# Tuning a nanobody against a stress-response A/B barrel protein

The target is a bacterial protein containing a stress-response A/B barrel domain. The site addressed here combines a helical stretch with neighbouring loops and a strand.

Target sequence: MDKPLLRHVVLLKFKDESSPEDIQKVEEAFIALKDKISLIKDFEWGTNNSPEGLNKGLTHCFFVTFESEKDRDDYLPHPAHKEFVDLLLPHLDDVTVVDYWAK

Starting nanobody: EVQLVESGGGLVQPGGSLTLSCAASGFTSRPLFQAWYRQAPGKKRELVAGIHIFGYAEYMDSVKGRFTISRDNAKNSVYLQMNSLRAEDTAVYYCATSRNGDRDNMDVWGQGTLVTVSS

Predicted starting complex, target first:
């Protein structure tokens, strides 16, 4: 029986005035967290290509997996996470987060 | 409609402590920046402390180590713990939010709560 997996799904919208280069730096910084924070069990991301008109302007999905709520709770204040957030915030327009146990 | 209600102001002696509270209602989504500002008589309103949507705080230099901003997400409330109070901390303290994180254009302001530090 596999261990339960805690999903931390982050959907982002960037500010209209943010350049593609700024957005790419944020993408690369988020990806790099997997190498900096051993608590991350798995990481996947992509840009939203949903055709139904229901995306609410959210352009990016970052899908982080933890083995426990404690690992997620330790990830959030991690210094590398803070550095990433400092890079993200000037470009962030909106964010939605869904955390759940995989069923 | 978004509303911010401050509480906890009052009269306190130098060296004393006070906790300010800011209860928020009416948000459809949490603002990217929430902050405490203060305005002393004859002075411009100034940022005292702010907290970003991900929980990271910033402070003006004169309050670092004495004041702590915090947030209770379940109660939609922001707090300012003020320790080692000085006469120069006397001011009306305002809670404010910015939906897009722009510190120069705060969207919503509370009505303020008076803090008086008197020897």
């Amino acid at each position: 029986m596999d261990k339960p997996l805690l999903r931390h799904v982050v959907l982002l919208k960037f500010k209209d005035e943010s350049s593609p280069e700024d957005i790419q730096k944020v993408e690369e910084a988020f990806i790099a967290l997997k190498d900096k924070i051993s608590l991350i069990k798995d990481f996947e991301w992509g840009t939203n290509n949903s055709p139904e008109g229901l995306n609410k302007g959210l352009t990016h999905c970052f899908f982080v997996t933890f083995e426990s709520e404690k690992d997620r709770d330790d990830y959030l204040p991690h210094p590398a996470h803070k550095e990433f957030v400092d890079l993200l915030l000037p470009h962030l327009d909106d964010v939605t987060v869904v955390d759940y146990w995989a069923k | 409609e978004v509303q911010l209600v401050e509480s906890g102001g009052g009269l306190v002696q130098p060296g004393g402590s006070l906790t300010l509270s800011c209860a928020a209602s009416g948000f459809t989504s949490r603002p990217l920046f929430q902050a405490w500002y203060r305005q002393a008589p004859g002075k411009k309103r100034e940022l005292v402390a702010g907290i970003h949507i991900f929980g990271y705080a910033e402070y003006m230099d004169s309050v670092k180590g004495r004041f702590t901003i915090s947030r209770d997400n379940a109660k939609n409330s922001v707090y300012l713990q003020m320790n080692s109070l000085r006469a120069e901390d006397t001011a009306v303290y305002y809670c404010a939010t910015s939906r897009n994180g722009d510190r120069d254009n705060m969207d919503v302001w509370g009505q303020g709560t008076l803090v008086t530090v008197s020897s």

Every structure and binding effect below is computed, and none is an experimental measurement. Each round makes one change to the working design, the best-ranked variant so far, and is judged against it. Residues are numbered sequentially along each chain, without an antibody numbering scheme.

## What does methionine in place of Phe54 do?

It is predicted to diminish binding sharply. Phe54, in the nanobody's CDR2 loop, nestles among the target's Val85, Leu88, Leu89, Leu92 and Val95. With methionine, the binder cannot be placed reliably, which suggests that a flexible hydrophobic chain is a poor substitute for the ring. Phe54 stays.

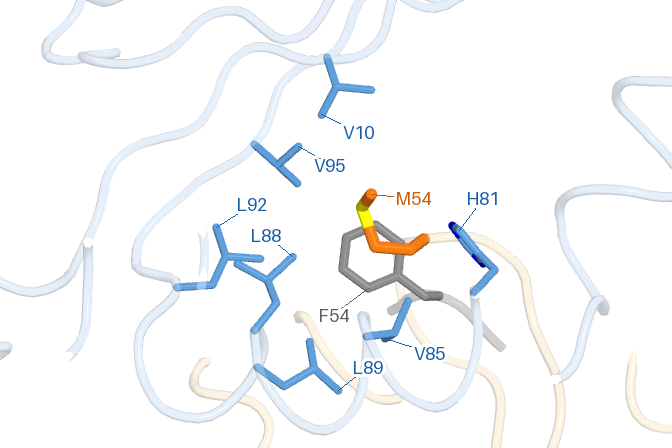
Methionine (new, orange) in place of Phe54 (old, gray), with target residues including Val85, Leu88 and Leu92 in blue. Dashes in these pictures mark polar contacts in a single prediction; the text counts only contacts that most of the models share.

## How does glutamate in place of Phe54 fare?

This is also a large predicted loss, and no dependable binding arrangement emerges. A likely reason is the cost of burying a charge among the leucines and valines that surround the ring.

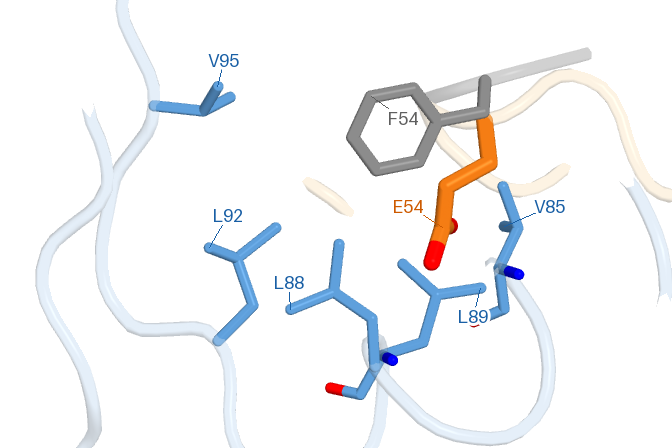
Glutamate in place of Phe54, overlaid on the earlier pose beside target Val85, Leu88, Leu89, Leu92 and Val95.

## What about asparagine in place of His52?

Predicted affinity increases, and the change enters the working design. Both side chains at this CDR2 position rest against target Leu89. The smaller amide may fit more comfortably, but the contacts alone do not explain the gain.

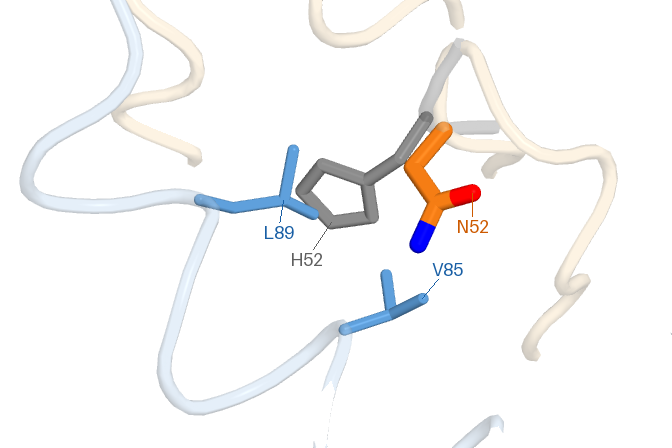
Asparagine in place of His52, near target Val85 and Leu89.

## What happens with arginine in place of Tyr56?

The variant is inferior by the score and is set aside. In CDR2, Tyr56 lies against target His81, Lys82 and Val85, and hydrogen-bonds to His81 and the backbones of Leu76 and Lys82. Arginine trades all this for a salt bridge to target Asp86, while binder Arg99 gains a hydrogen bond to the target's Asp93 backbone. These new links apparently cannot replace the old ones.

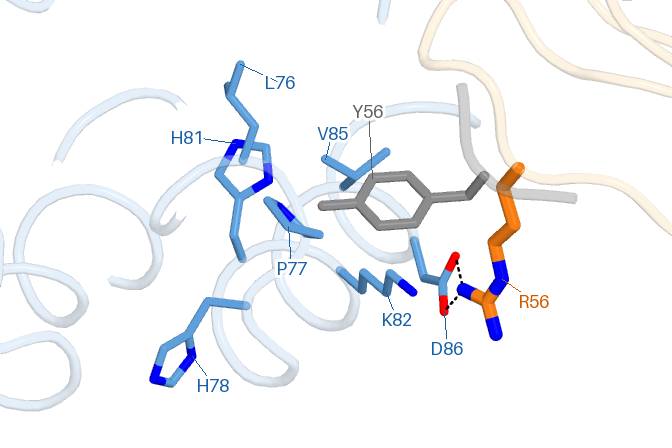
Arginine in place of Tyr56, with target residues including His81, Lys82, Val85 and Asp86.

## How does tryptophan in place of Phe54 compare?

Predicted affinity decreases steeply. Phenylalanine's contacts with target Val85, Leu88, Leu89 and Leu92 give way to an uncertain placement of the binder. Tryptophan is aromatic too, but its double ring may be too bulky here.

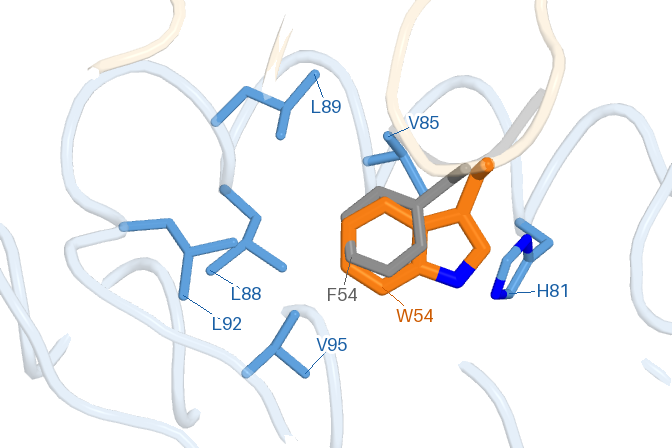
Tryptophan in place of Phe54, among target residues including Val85, Leu88 and Leu92.

## What follows from tryptophan in place of Asn100?

A large predicted loss follows, so Asn100 remains. This CDR3 residue hydrogen-bonds through its backbone to target Lys15, and the variant yields no trustworthy complex. Tryptophan could in principle make the same bond, so its bulk or its effect on loop shape may be responsible.

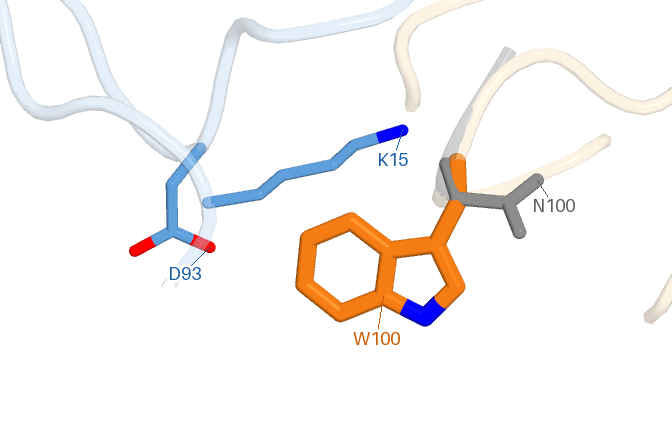
Tryptophan in place of Asn100, overlaid on the earlier pose near target Lys15 and Asp93.

## Does isoleucine in place of Leu32 matter?

Predicted binding is about the same. Leu32 in CDR1 touches target Leu92, and isoleucine reaches Leu89 as well. The added contact brings no clear benefit, and leucine is kept.

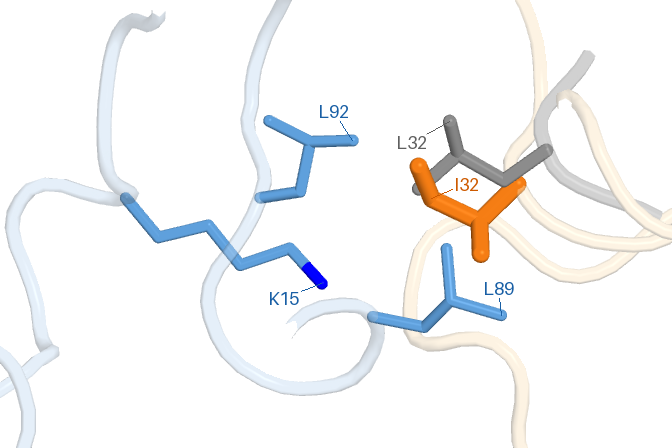
Isoleucine in place of Leu32, near target Lys15, Leu89 and Leu92.

## What does tyrosine in place of Phe33 do?

The score holds level, and Phe33 stays. Neither ring at this CDR1 position keeps a lasting contact with the target, so the added hydroxyl has no evident partner there.

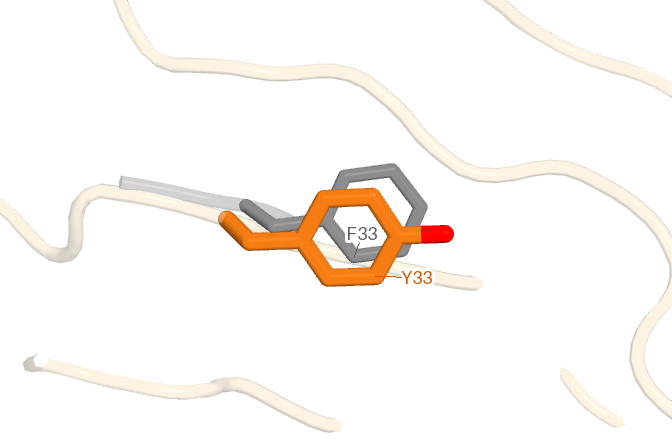
Tyrosine in place of Phe33, with no target residue close enough to draw.

## How does phenylalanine in place of Tyr56 fare?

It is predicted to boost binding and is carried forward. Tyrosine's hydrogen bonds disappear, but the ring still lies against target His81, Lys82 and Val85 and now meets Pro77. Packing seems to matter more here: a buried hydroxyl gives up its bonds to water, and its new bonds may not repay that cost.

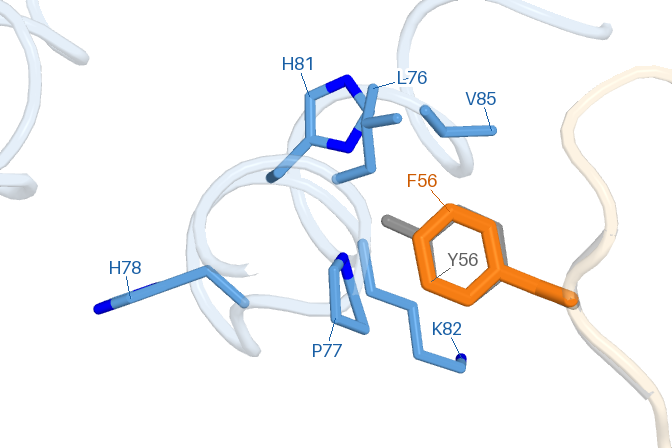
Phenylalanine in place of Tyr56, with target residues including Pro77, His81, Lys82 and Val85.

## What about threonine in place of Ile53?

The result is a predicted loss. Ile53 in CDR2 only grazes target Leu89 and Val95, and threonine grazes just Leu89. The binder's Phe54 also loses its contact with Val95, suggesting that isoleucine, which is retained, helps position that ring.

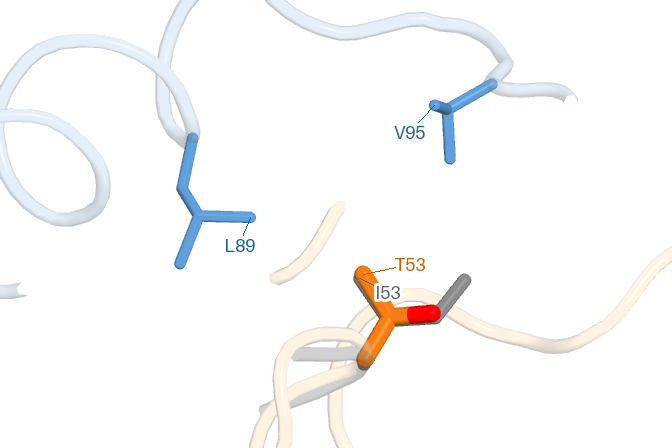
Threonine in place of Ile53, near target Leu89 and Val95.

## Does lysine in place of Arg103 make a difference?

Predicted affinity is essentially unchanged, so arginine stays. Both residues put a positive charge in CDR3, and neither engages the target consistently.

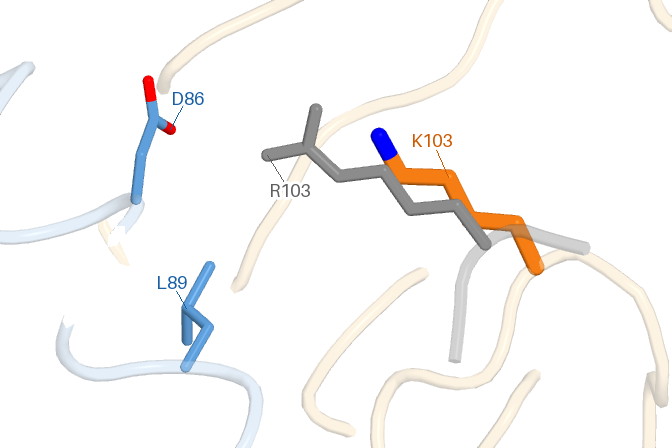
Lysine in place of Arg103, near target Asp86 and Leu89.

## And isoleucine in place of Arg103?

This too is neutral by the score. Isoleucine forms no persistent contact either, and the positive charge appears dispensable in this design.

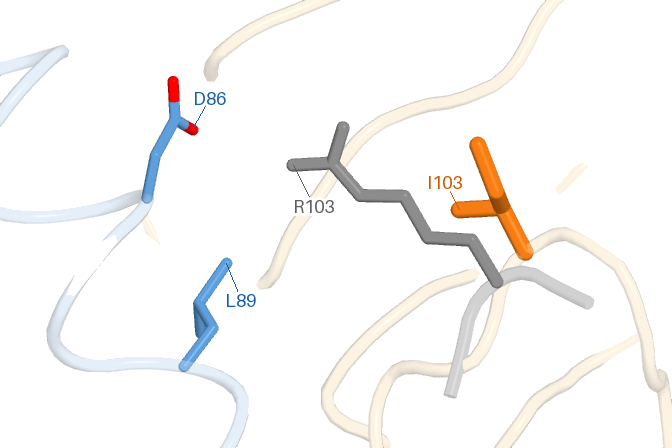
Isoleucine in place of Arg103, shown with target Asp86 and Leu89.

## What happens with proline in place of Ile53?

The variant is far inferior by the score. As with threonine, only a light touch on target Leu89 remains, and binder Phe54 loses target Val95. The contacts do not explain the larger penalty, though proline's constrained backbone may distort CDR2.

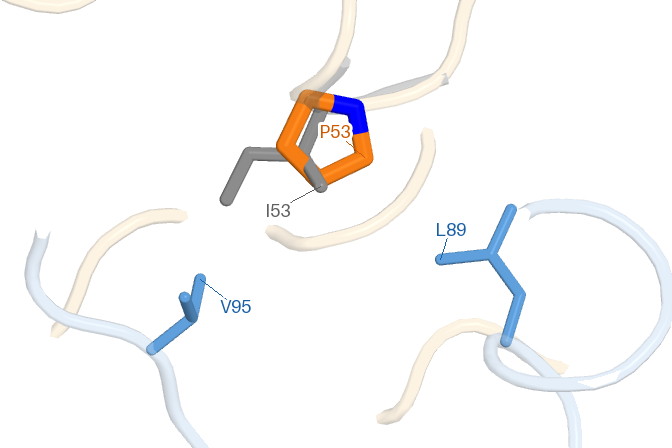
Proline in place of Ile53, beside target Leu89 and Val95.

## How does tyrosine in place of Phe54 compare?

It is predicted to diminish binding greatly, and Phe54 is kept. Phenylalanine settles into the target's leucine and valine cluster, whereas the tyrosine variant finds no convincing binding mode. The cluster probably offers neither room nor a good partner for the hydroxyl.

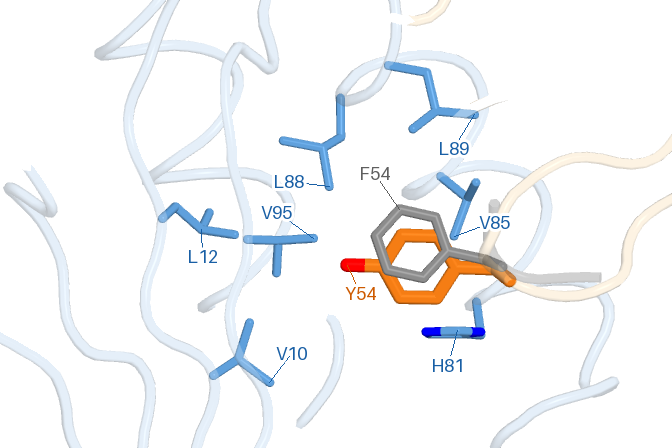
Tyrosine in place of Phe54, with target residues including Val10, Leu12, Leu88 and Val95.

## What does histidine in place of Arg103 do?

Predicted binding stays much as it is, and the working design keeps arginine. Histidine likewise holds no stable contact with the target, which fits this position's tolerance.

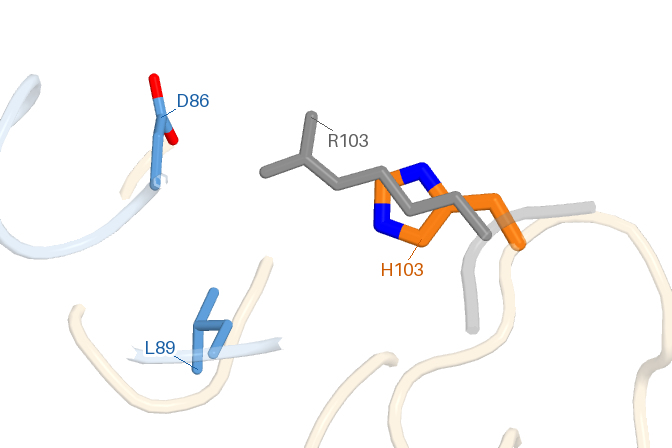
Histidine in place of Arg103, alongside target Asp86 and Leu89.

## What about lysine in place of Ser29?

This is a predicted gain, and it joins the working design. Ser29 in CDR1 merely brushes target Asp94. Lysine lies along that residue, forms a salt bridge with target Asp93 and hydrogen-bonds to the Asp93 backbone. Its length and positive charge appear well suited to this acidic strand.

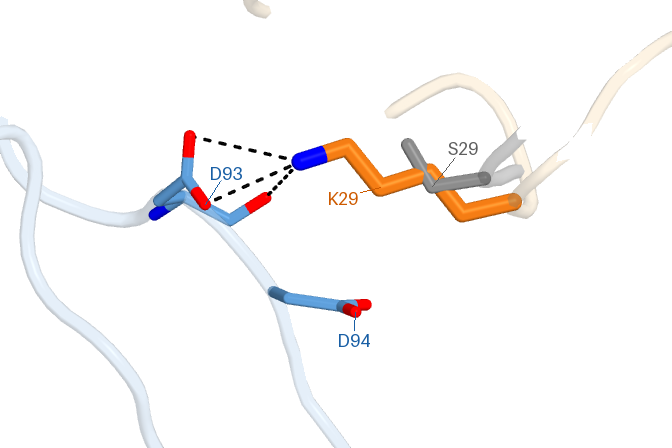
Lysine in place of Ser29, beside target Asp93 and Asp94.

## How does aspartate in place of Asn52 fare?

Predicted affinity hardly moves, so Asn52 stays. Aspartate keeps the contact with target Leu89 but brings a negative charge close to target Asp86, which now forms a salt bridge with binder Arg103. The repulsion and attraction may roughly cancel.

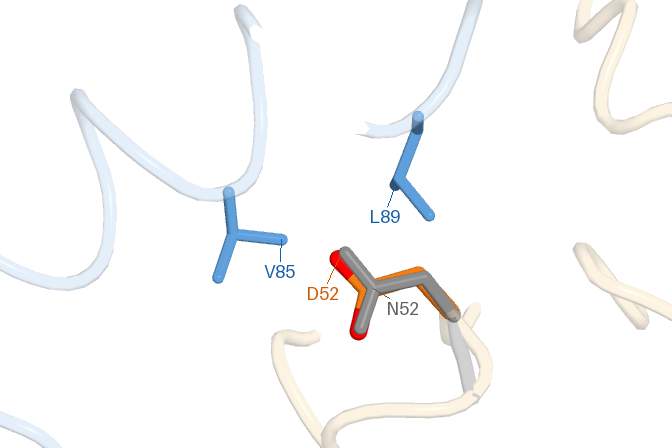
Aspartate in place of Asn52, near target Val85 and Leu89.

## The design with Lys29, Asn52 and Phe56

The best design of the series has lysine in place of Ser29, asparagine in place of His52 and phenylalanine in place of Tyr56. It is far superior to the start by the score, and its interface is predicted with moderate confidence.

Final nanobody: EVQLVESGGGLVQPGGSLTLSCAASGFTKRPLFQAWYRQAPGKKRELVAGINIFGFAEYMDSVKGRFTISRDNAKNSVYLQMNSLRAEDTAVYYCATSRNGDRDNMDVWGQGTLVTVSS

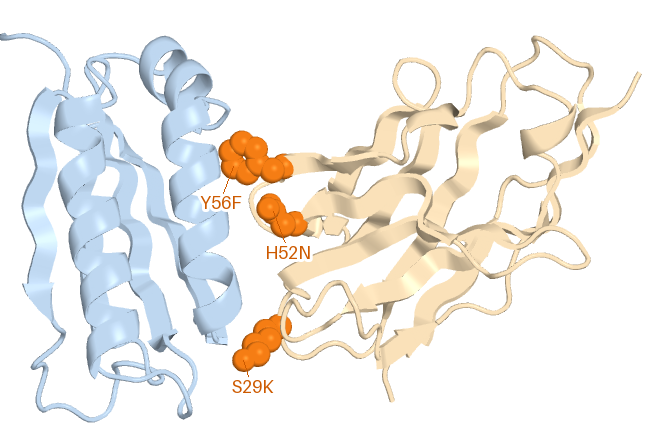
The final complex, with the target pale blue, the binder pale orange and the side chains that differ from the start as orange spheres.

## What this target wants from a binder

The predictions favor an interface built on two CDR2 phenylalanines. Binder Phe54 occupies the target's hydrophobic cluster of Val85, Leu88, Leu89, Leu92 and Val95, apparently supported by binder Ile53. Binder Phe56 covers target Pro77, His81, Lys82 and Val85, where a plain ring outranks tyrosine, and tyrosine outranks arginine.

Around this core, they favor lysine at binder position 29 to meet target Asp93, and asparagine or aspartate at 52 against target Leu89. Leucine or isoleucine serves at 32, and Asn100 supplies a backbone bond to target Lys15. Binder positions 33 and 103 tolerate the changes tried.

The changes to avoid, on these predictions, are methionine, glutamate, tryptophan or tyrosine at 54, threonine and especially proline at 53, arginine at 56 and tryptophan at 100.